The target was [ribosomal protein bS18]-alanine N-acetyltransferase from Idiomarina.

Target sequence: MKTVSTEDTKIENFEPGKPEFEVENKAHSHPWSWTVFSQSVGEHYRCRRLTQGSQVIGFTICQRVADELTLHNIAVDPAFQGRGYGNKLMQDLLDYASDHQYVVFLEVRVSNSAAIRLYEQNGFDTVGRRLNYYPLDGGREDALVMRWSRQQD

Starting nanobody, numbered sequentially rather than by an antibody scheme: EVQLVESGGRLVRTGGSLRLSCAASGFVDSIGTMGWFRQAPGKEREVVAAIRLFIDTTTHASFVKGRFTISRDNAKNTVYLQMNSLKPEDTAVYYCAADKSLLGLYRDTVDYWGQGTQVTVSS

Folding the sequences together gives this model.
């Protein structure tokens, strides 16, 4: 079993491309189309990827309006899940939000227990629920709306 | 299908106040966020304020903070924009907007637009 050094990983800005799209498609049960994914570009977007060498491990895609961020997509390649990389990406986002005093919002399927746990462990709270928001095979599924804000000390 | 009808735009003097209304009709249960954009001559539409209908939180653009307030009535089909301390720079067509999203109002993804109401602030 090979030991992998954490010095080899980094988080950096990216423009959505095929390597990240492949990760998105592998990571989500309801992945984005290429059209939606590739349109996440421009001044109001913050797209961050986590890499090890040339290997894309995961990413976040956020959009800003005023003093708020929306986390539209977070993904970690399934081959790399369970190793804390989701928390690393989340911390990168929340450090940025804290530095700028931004509030962060997201919506998530109620069935996505792993994502909800990640968000709760990083200080997100559920602030709303929309019934039958997301399509499913054979029905619809509720969404949670979750919110994070900088802790006041 | 959702229809949005704005009202309340008029000529007002610098320092004055104005209240805009937007009534939504049709399949309004599909709306997650409502709000206001404005477009001054020669400029792009820009978000002014938004309200997330299911969690009753509001967002205001930095250029109007402290002066403009978005609100809704108890019927939840009408939103208002209270505009105080008006400046000539606030002169624009104000558009009501609505979107299915729960999270915010983004120009590129707005599902429904009103026809607009003119606000003119004279010096």
């Amino acid at each position: 079993m090979k030991t992998v050094s954490t010095e080899d990983t980094k988080i950096e800005n990216f423009e959505p491309g095929k390597p990240e799209f492949e990760v998105e498609n592998k990571a989500h049960s309801h992945p984005w189309s290429w059209t939606v994914f590739s349109q996440s570009v421009g001044e109001h977007y913050r797209c961050r990827r986590l890499t090890q060498g040339s290997q894309v491990i995961g990413f976040t895609i956020c959009q800003r309006v005023a003093d708020e961020l929306t986390l539209h997509n977070i993904a970690v390649d399934p081959a790399f899940q369970g190793r804390g990389y989701g928390n690393k990406l989340m911390q990168d986002l929340l450090d940025y939000a804290s530095d700028h005093q931004y509030v962060v919002f997201l919506e998530v399927r109620v069935s996505n227990s792993a994502a909800i746990r990640l968000y709760e462990q990083n200080g997100f709270d559920t602030v709303g629920r929309r019934l039958n928001y997301y399509p499913l095979d054979g029905g619809r599924e509720d969404a949670l709306v979750m919110r994070w804000s900088r802790q006041q000390d | 299908e959702v229809q949005l009808v704005e009202s309340g735009g008029r000529l007002v003097r610098t320092g004055g106040s104005l209240r805009l209304s937007c009534a939504a009709s049709g399949f309004v249960d599909s709306i997650g966020t409502m709000g206001w954009f404005r477009q001054a001559p020669g400029k792009e539409r820009e978000v002014v304020a938004a309200i997330r209908l299911f969690i009753d939180t509001t967002t205001h653009a930095s250029f109007v903070k402290g002066r403009f307030t978005i609100s809704r009535d108890n019927a939840k089909n009408t939103v208002y924009l209270q505009m105080n301390s008006l400046k000539p720079e606030d002169t624009a067509v104000y558009y009501c907007a609505a979107d299915k999203s729960l999270l915010g109002l983004y120009r590129d993804t707005v599902d429904y637009w009103g026809q607009g109401t003119q606000v003119t602030v004279s010096s």

All structures and binding effects described here were predicted by computation, and none was measured.

## Round 1

D29S, F54D and L103V were predicted to destabilize the complex. In the starting binder, Phe54 of CDR2 lay against target Arg130, which Asp29 of CDR1 only grazed, while Leu103 of CDR3 rested on target Thr70, Leu106 and Glu107. The variant had no reliable pose, so reduced nonpolar contact was only a possible cause. The starting design remained the baseline.

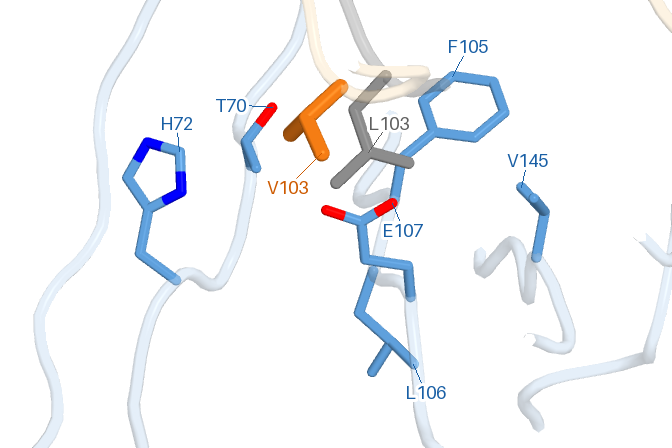
L103V laid onto the earlier pose, with the old side chain gray, the new one orange, and target residues including Thr70, Leu106 and Glu107 blue. Dashes in these pictures mark polar contacts in a single prediction; some don't hold up in repeat predictions, and the text doesn't count them.

## Round 2

Pairing L103V with Y106A gave a predicted loss, and the pair was dropped. Binder Tyr106 had covered target Gln63 and Val65 and hydrogen-bonded to Thr70. Shrinking two CDR3 side chains may have left this loop with too little support, although the variant could not be placed with confidence.

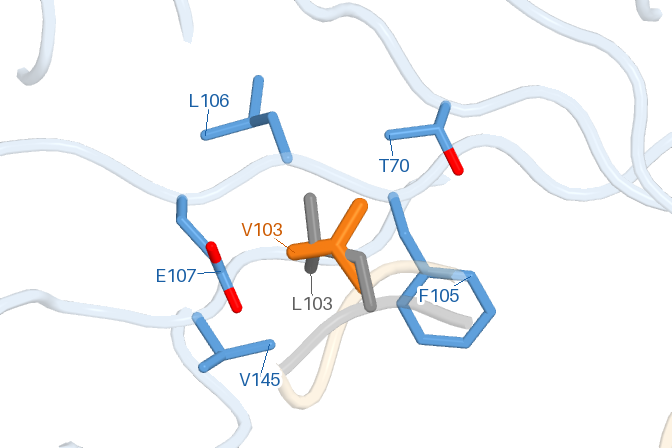
L103V beside target Thr70, Phe105, Leu106 and Glu107.

## Round 3

With F54L, G104T and L105I, the modelled interface improved greatly. Binder Leu54 lay along target Gly128, Arg129 and Arg130, where phenylalanine had met only Arg130. Thr104 reached target Thr70 and His72, whereas glycine had made no lasting contact. Ile105 gave up leucine's faint touch on target Val65, and binder Leu103 added contact with target Phe105.

Broader packing apparently outweighed the loss of three polar links, from binder Thr59, Lys65 and Tyr106 to target Glu68, Asp67 and Thr70, respectively. No single mutation could be credited, and all three entered the baseline.

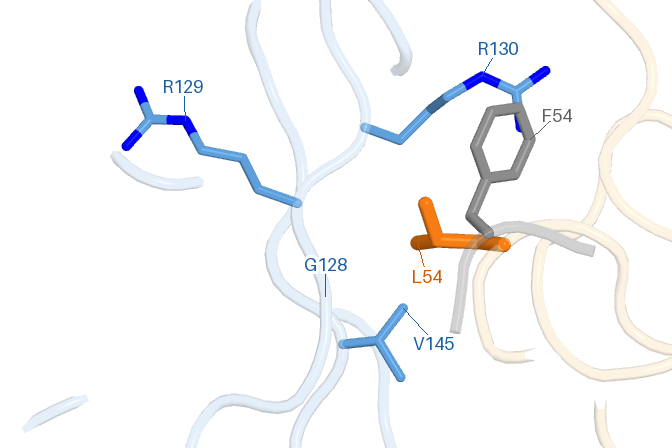
F54L beside target Gly128, Arg129 and Arg130.

## Round 4

L54V, L102P and Y106P produced a large predicted loss and were discarded. Binder Leu102 had made backbone hydrogen bonds to target Glu107 and Tyr133, and Tyr106 had engaged target Gln63 and His72. No dependable pose emerged. Proline lacks an amide hydrogen and restricts the backbone, so two of them may have distorted CDR3, while Val54 offered less reach than leucine.

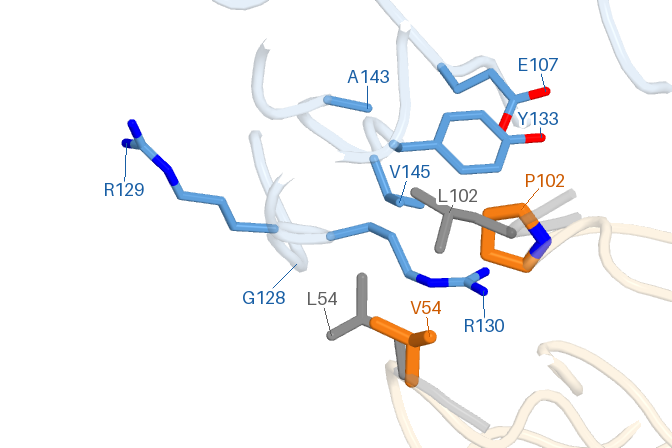
L102P and L54V with target Glu107, Gly128, Arg130 and Tyr133.

## Round 5

The modelled interface deteriorated with L54Y and T59F, leaving the baseline unchanged. Binder Tyr54 kept target Arg129 and Arg130 but lost Gly128, and Thr104 left target Thr70. Phe59 extended its position's packing from target Val65 to Glu68, and binder Lys65 and Tyr106 regained polar links. Those additions did not compensate, perhaps because the fit around 54 and 104 mattered more.

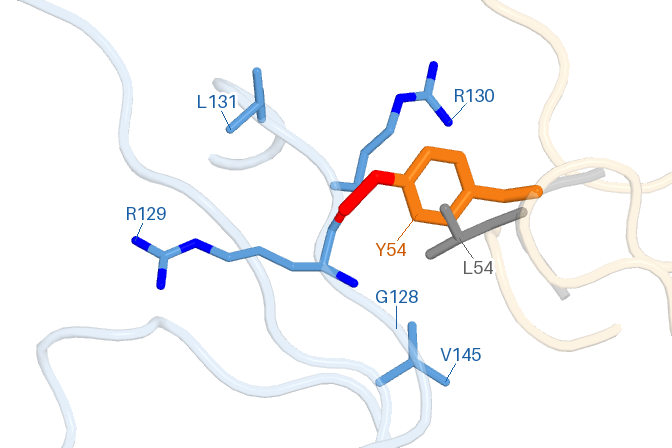
L54Y near target Gly128, Arg129 and Arg130.

## Round 6

G32N and L103K were predicted to stabilize the complex, and both were carried forward. In CDR1, Asn32 hydrogen-bonded to target Arg130, which glycine had scarcely reached. Lys103 kept leucine's contact with target Thr70 but exchanged the rest of its packing for a salt bridge to Glu107 and contact with His72, including a hydrogen bond. The salt bridge from binder Lys65 to target Asp67 also returned. Either new polar side chain could have driven the gain.

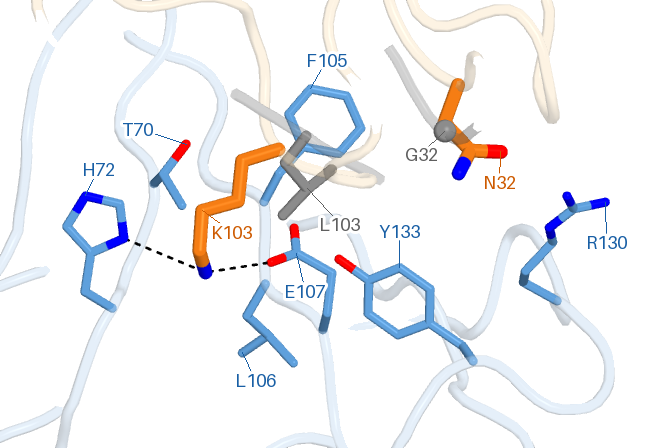
L103K and G32N with target Thr70, His72, Glu107 and Arg130.

## Round 7

T59V, S101R and L102F made the modelled interface deteriorate sharply, and none was kept. Binder Thr59 had hydrogen-bonded to target Asp67, Ser101 had brushed target Tyr133, and Leu102 had nestled among target Glu107, Arg130, Tyr133 and Val145. Removing a hydroxyl and crowding CDR3 were plausible causes, but there was no trustworthy pose to check them against.

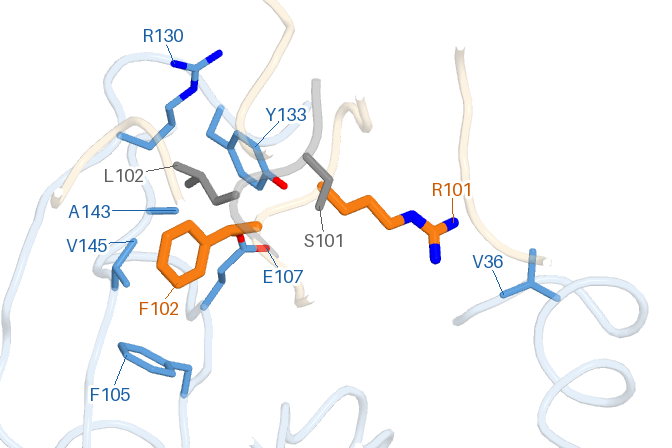
L102F and S101R among target Glu107, Arg130, Tyr133 and Val145.

## Round 8

K103V and Y106A brought a large predicted gain and formed the new baseline. Binder Val103 traded lysine's polar links for nonpolar contact with target Phe105 and Val145. Ala106 lost tyrosine's hydrogen bonds and only skimmed target Gln63 and Val65. Nearby, binder Ser101 and the Leu102 backbone gained hydrogen bonds to target Glu107, and the backbone bond to target Tyr133 passed from Leu102 to Lys100.

Smaller side chains may have let CDR3 settle differently. The same two residues had fared poorly in round 2, suggesting that their value depended on the mutations acquired since.

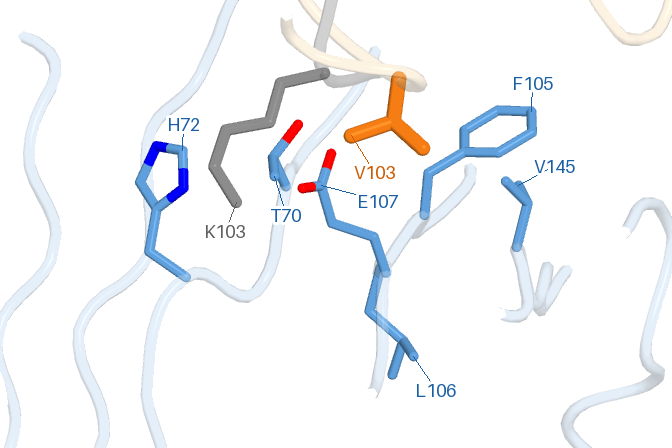
K103V near target His72, Phe105, Glu107 and Val145.

## Round 9

D29R, T59S and V103A were predicted to destabilize the complex strongly, so the baseline stood. Binder Arg29 preserved aspartate's backbone bond to target Arg130, but Ser59 lost threonine's hydrogen bond to target Glu68. Ala103 left target Phe105 and Val145, instead touching Leu106 and bonding to Glu107 through its backbone. A lone methyl group was perhaps too small for that nonpolar patch, though its effect was not isolated.

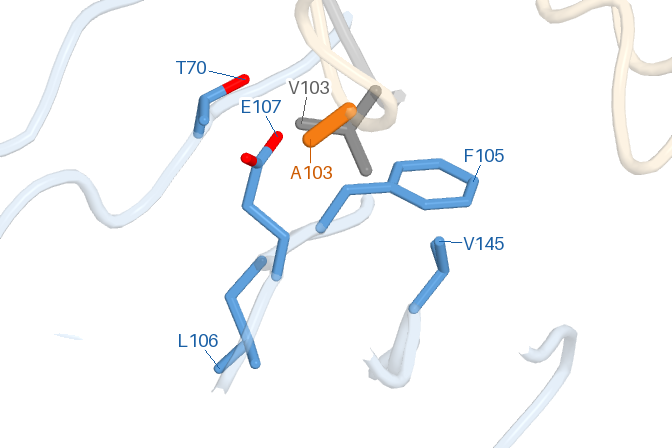
V103A with target Phe105, Leu106, Glu107 and Val145.

## Round 10

A large predicted loss followed L54F, A106L and T109N, which were set aside. Binder Phe54 touched the same three residues as leucine, Leu106 pressed more closely on target Gln63, and Asn109 lost a marginal contact with target Tyr45. These changes explained little. The cause may have been indirect, since hydrogen bonds from binder Lys100 to target Tyr133 and from binder Asp108 to target Gln63 disappeared.

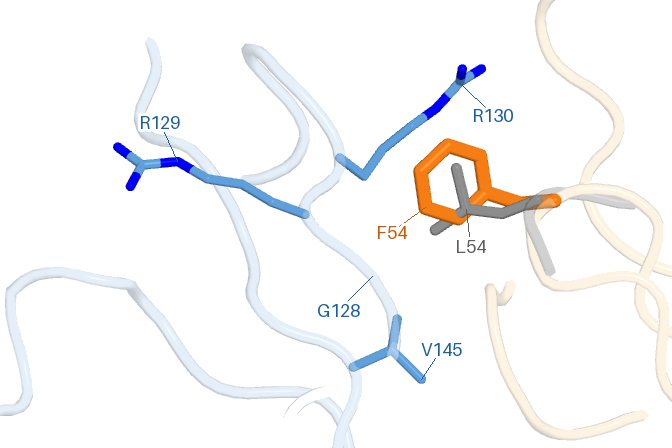
L54F against target Gly128, Arg129 and Arg130.

## Round 11

Under K100I and S101L, the modelled interface deteriorated severely, and neither was retained. Binder Lys100 had bonded through its backbone to target Tyr133, and Ser101 had bonded to target Glu107. The new pose was uncertain, but leucine had no hydroxyl to offer the acidic partner, which may have contributed.

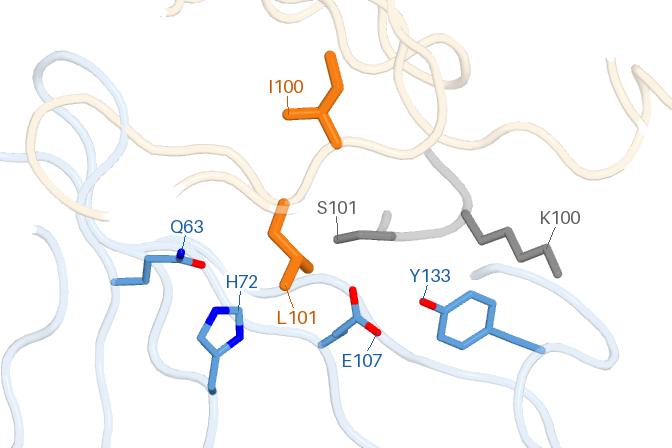
S101L and K100I laid onto the earlier pose, near target Glu107 and Tyr133.

## Round 12

S101Y with T104S gave a steep predicted loss and was not adopted. In the baseline, Ser101 bonded to target Glu107 and Thr104 leaned on target Thr70. Tyrosine would hold its hydroxyl much farther out, and serine would remove threonine's methyl group. Without a credible pose, both explanations remained tentative.

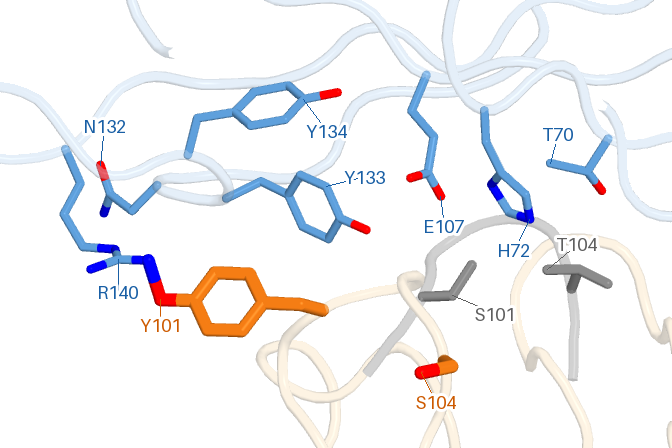
S101Y and T104S with target Thr70, His72, Glu107 and Tyr133.

## Round 13

L54K and T58A were predicted to destabilize the complex greatly, and the baseline held. Binder Leu54 had followed the target strand from Gly128 to Arg130, whereas Thr58 hardly met target Glu68. A positive charge beside two target arginines was a likely liability, although the variant's contacts could not be resolved.

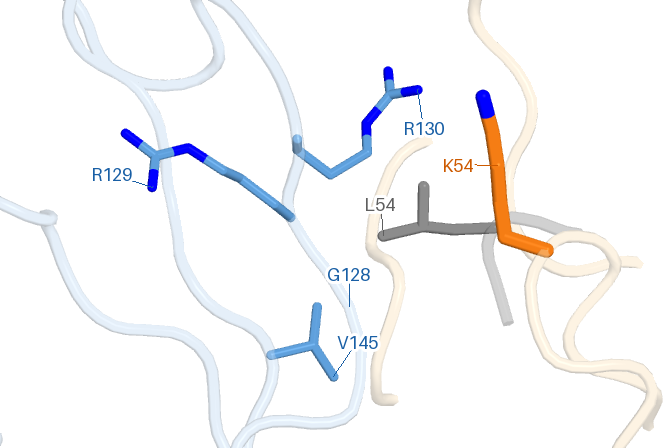
L54K beside target Gly128, Arg129 and Arg130.

## Round 14

K100R and L102P led to a heavy predicted loss and were rejected. Both binder positions had supplied backbone hydrogen bonds, to target Tyr133 and Glu107 respectively. Arginine could in principle preserve such a bond, so suspicion fell on proline, which would alter both the backbone and leucine's packing. No reliable pose was available to confirm this.

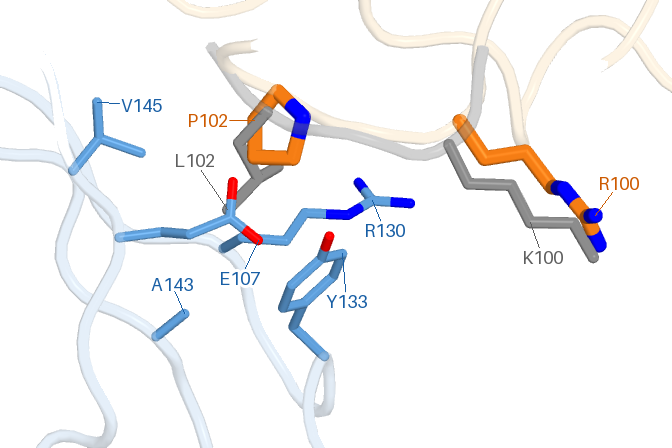
L102P and K100R near target Glu107, Arg130, Tyr133 and Val145.

## Round 15

With T59N, S101H and D108V, the modelled interface deteriorated markedly, and the baseline was kept. All three original binder residues had formed hydrogen bonds: Thr59 to target Glu68, Ser101 to target Glu107, and Asp108 to target Tyr45 and Gln63. The variant had no well-defined placement. Valine's side chain could not form such bonds, and the other replacements may have had unsuitable reach.

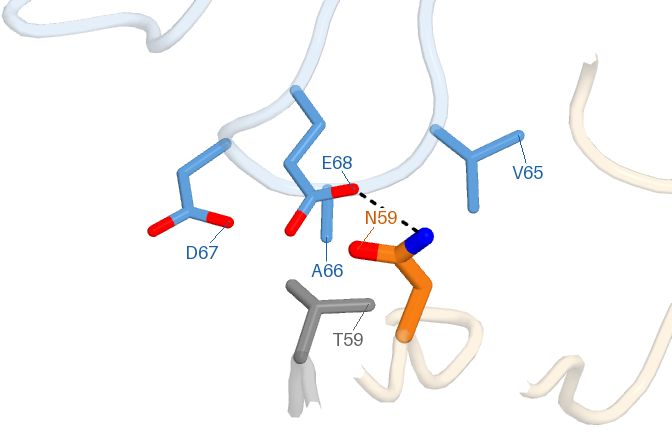
T59N beside target Val65, Ala66, Asp67 and Glu68.

## Round 16

V103P and T104I resulted in a large predicted loss and were left out. Binder Val103 had sat against target Phe105 and Val145, and Thr104 against target Thr70. Proline may have bent the loop and isoleucine crowded its neighbours, but the pose was too uncertain to tell.

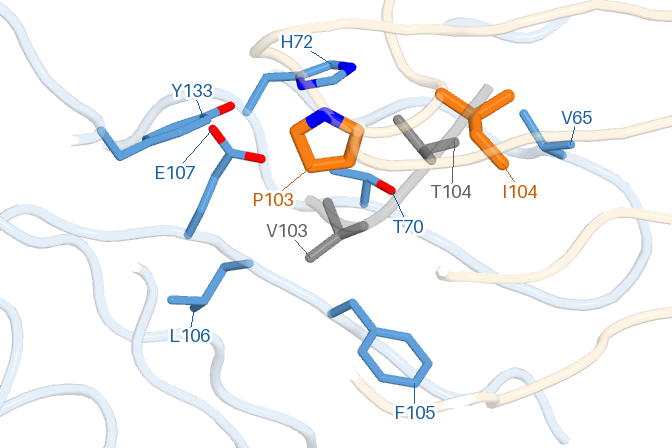
V103P and T104I laid onto the earlier pose, near target Thr70, His72 and Phe105.

## Overall design and target preferences

The round 8 design ranked best, with a large predicted gain over the start and a confidently modelled interface. It carried G32N, F54L, L103V, G104T, L105I and Y106A.

Final sequence: EVQLVESGGRLVRTGGSLRLSCAASGFVDSINTMGWFRQAPGKEREVVAAIRLLIDTTTHASFVKGRFTISRDNAKNTVYLQMNSLKPEDTAVYYCAADKSLVTIARDTVDYWGQGTQVTVSS

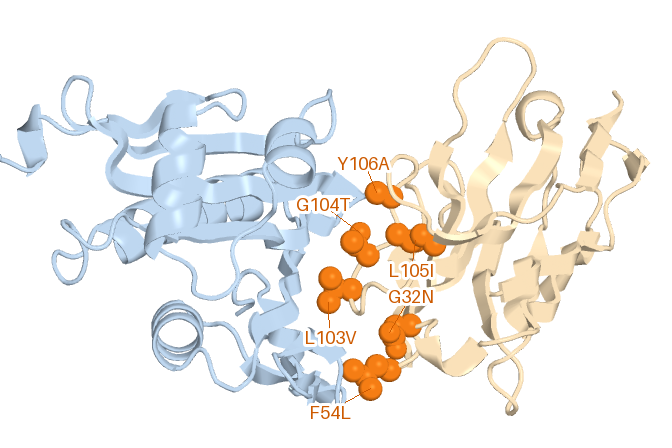
The whole final complex, with the target pale blue, the binder pale orange, and side chains that differ from the start as orange spheres.

The predictions favored a CDR3 of modest side chains lying close to the target's strands. Small, polar Ser101 and the Leu102 backbone bonded to target Glu107, while the Lys100 backbone held target Tyr133. Aliphatic Leu102 and Val103 together covered target Phe105, Arg130, Tyr133 and Val145. Thr104 met target Thr70, and Asp108 offered a polar partner to target Tyr45 and Gln63.

Outside CDR3, the favored binder placed Leu54 and Ile55 along target Val127 to Arg130, with Asn32 and the Asp29 backbone bonding to that last arginine. Binder Arg52 and Thr59 supplied a positive charge and a hydrogen bond to target Glu68.

The predictions disfavored variants with proline in CDR3, bulky residues at binder position 101, or charged or aromatic residues at 54, although each was tested only alongside other mutations. Val103 with Ala106 was favored only in the later background, so that pair is best kept together with the changes that accompanied it.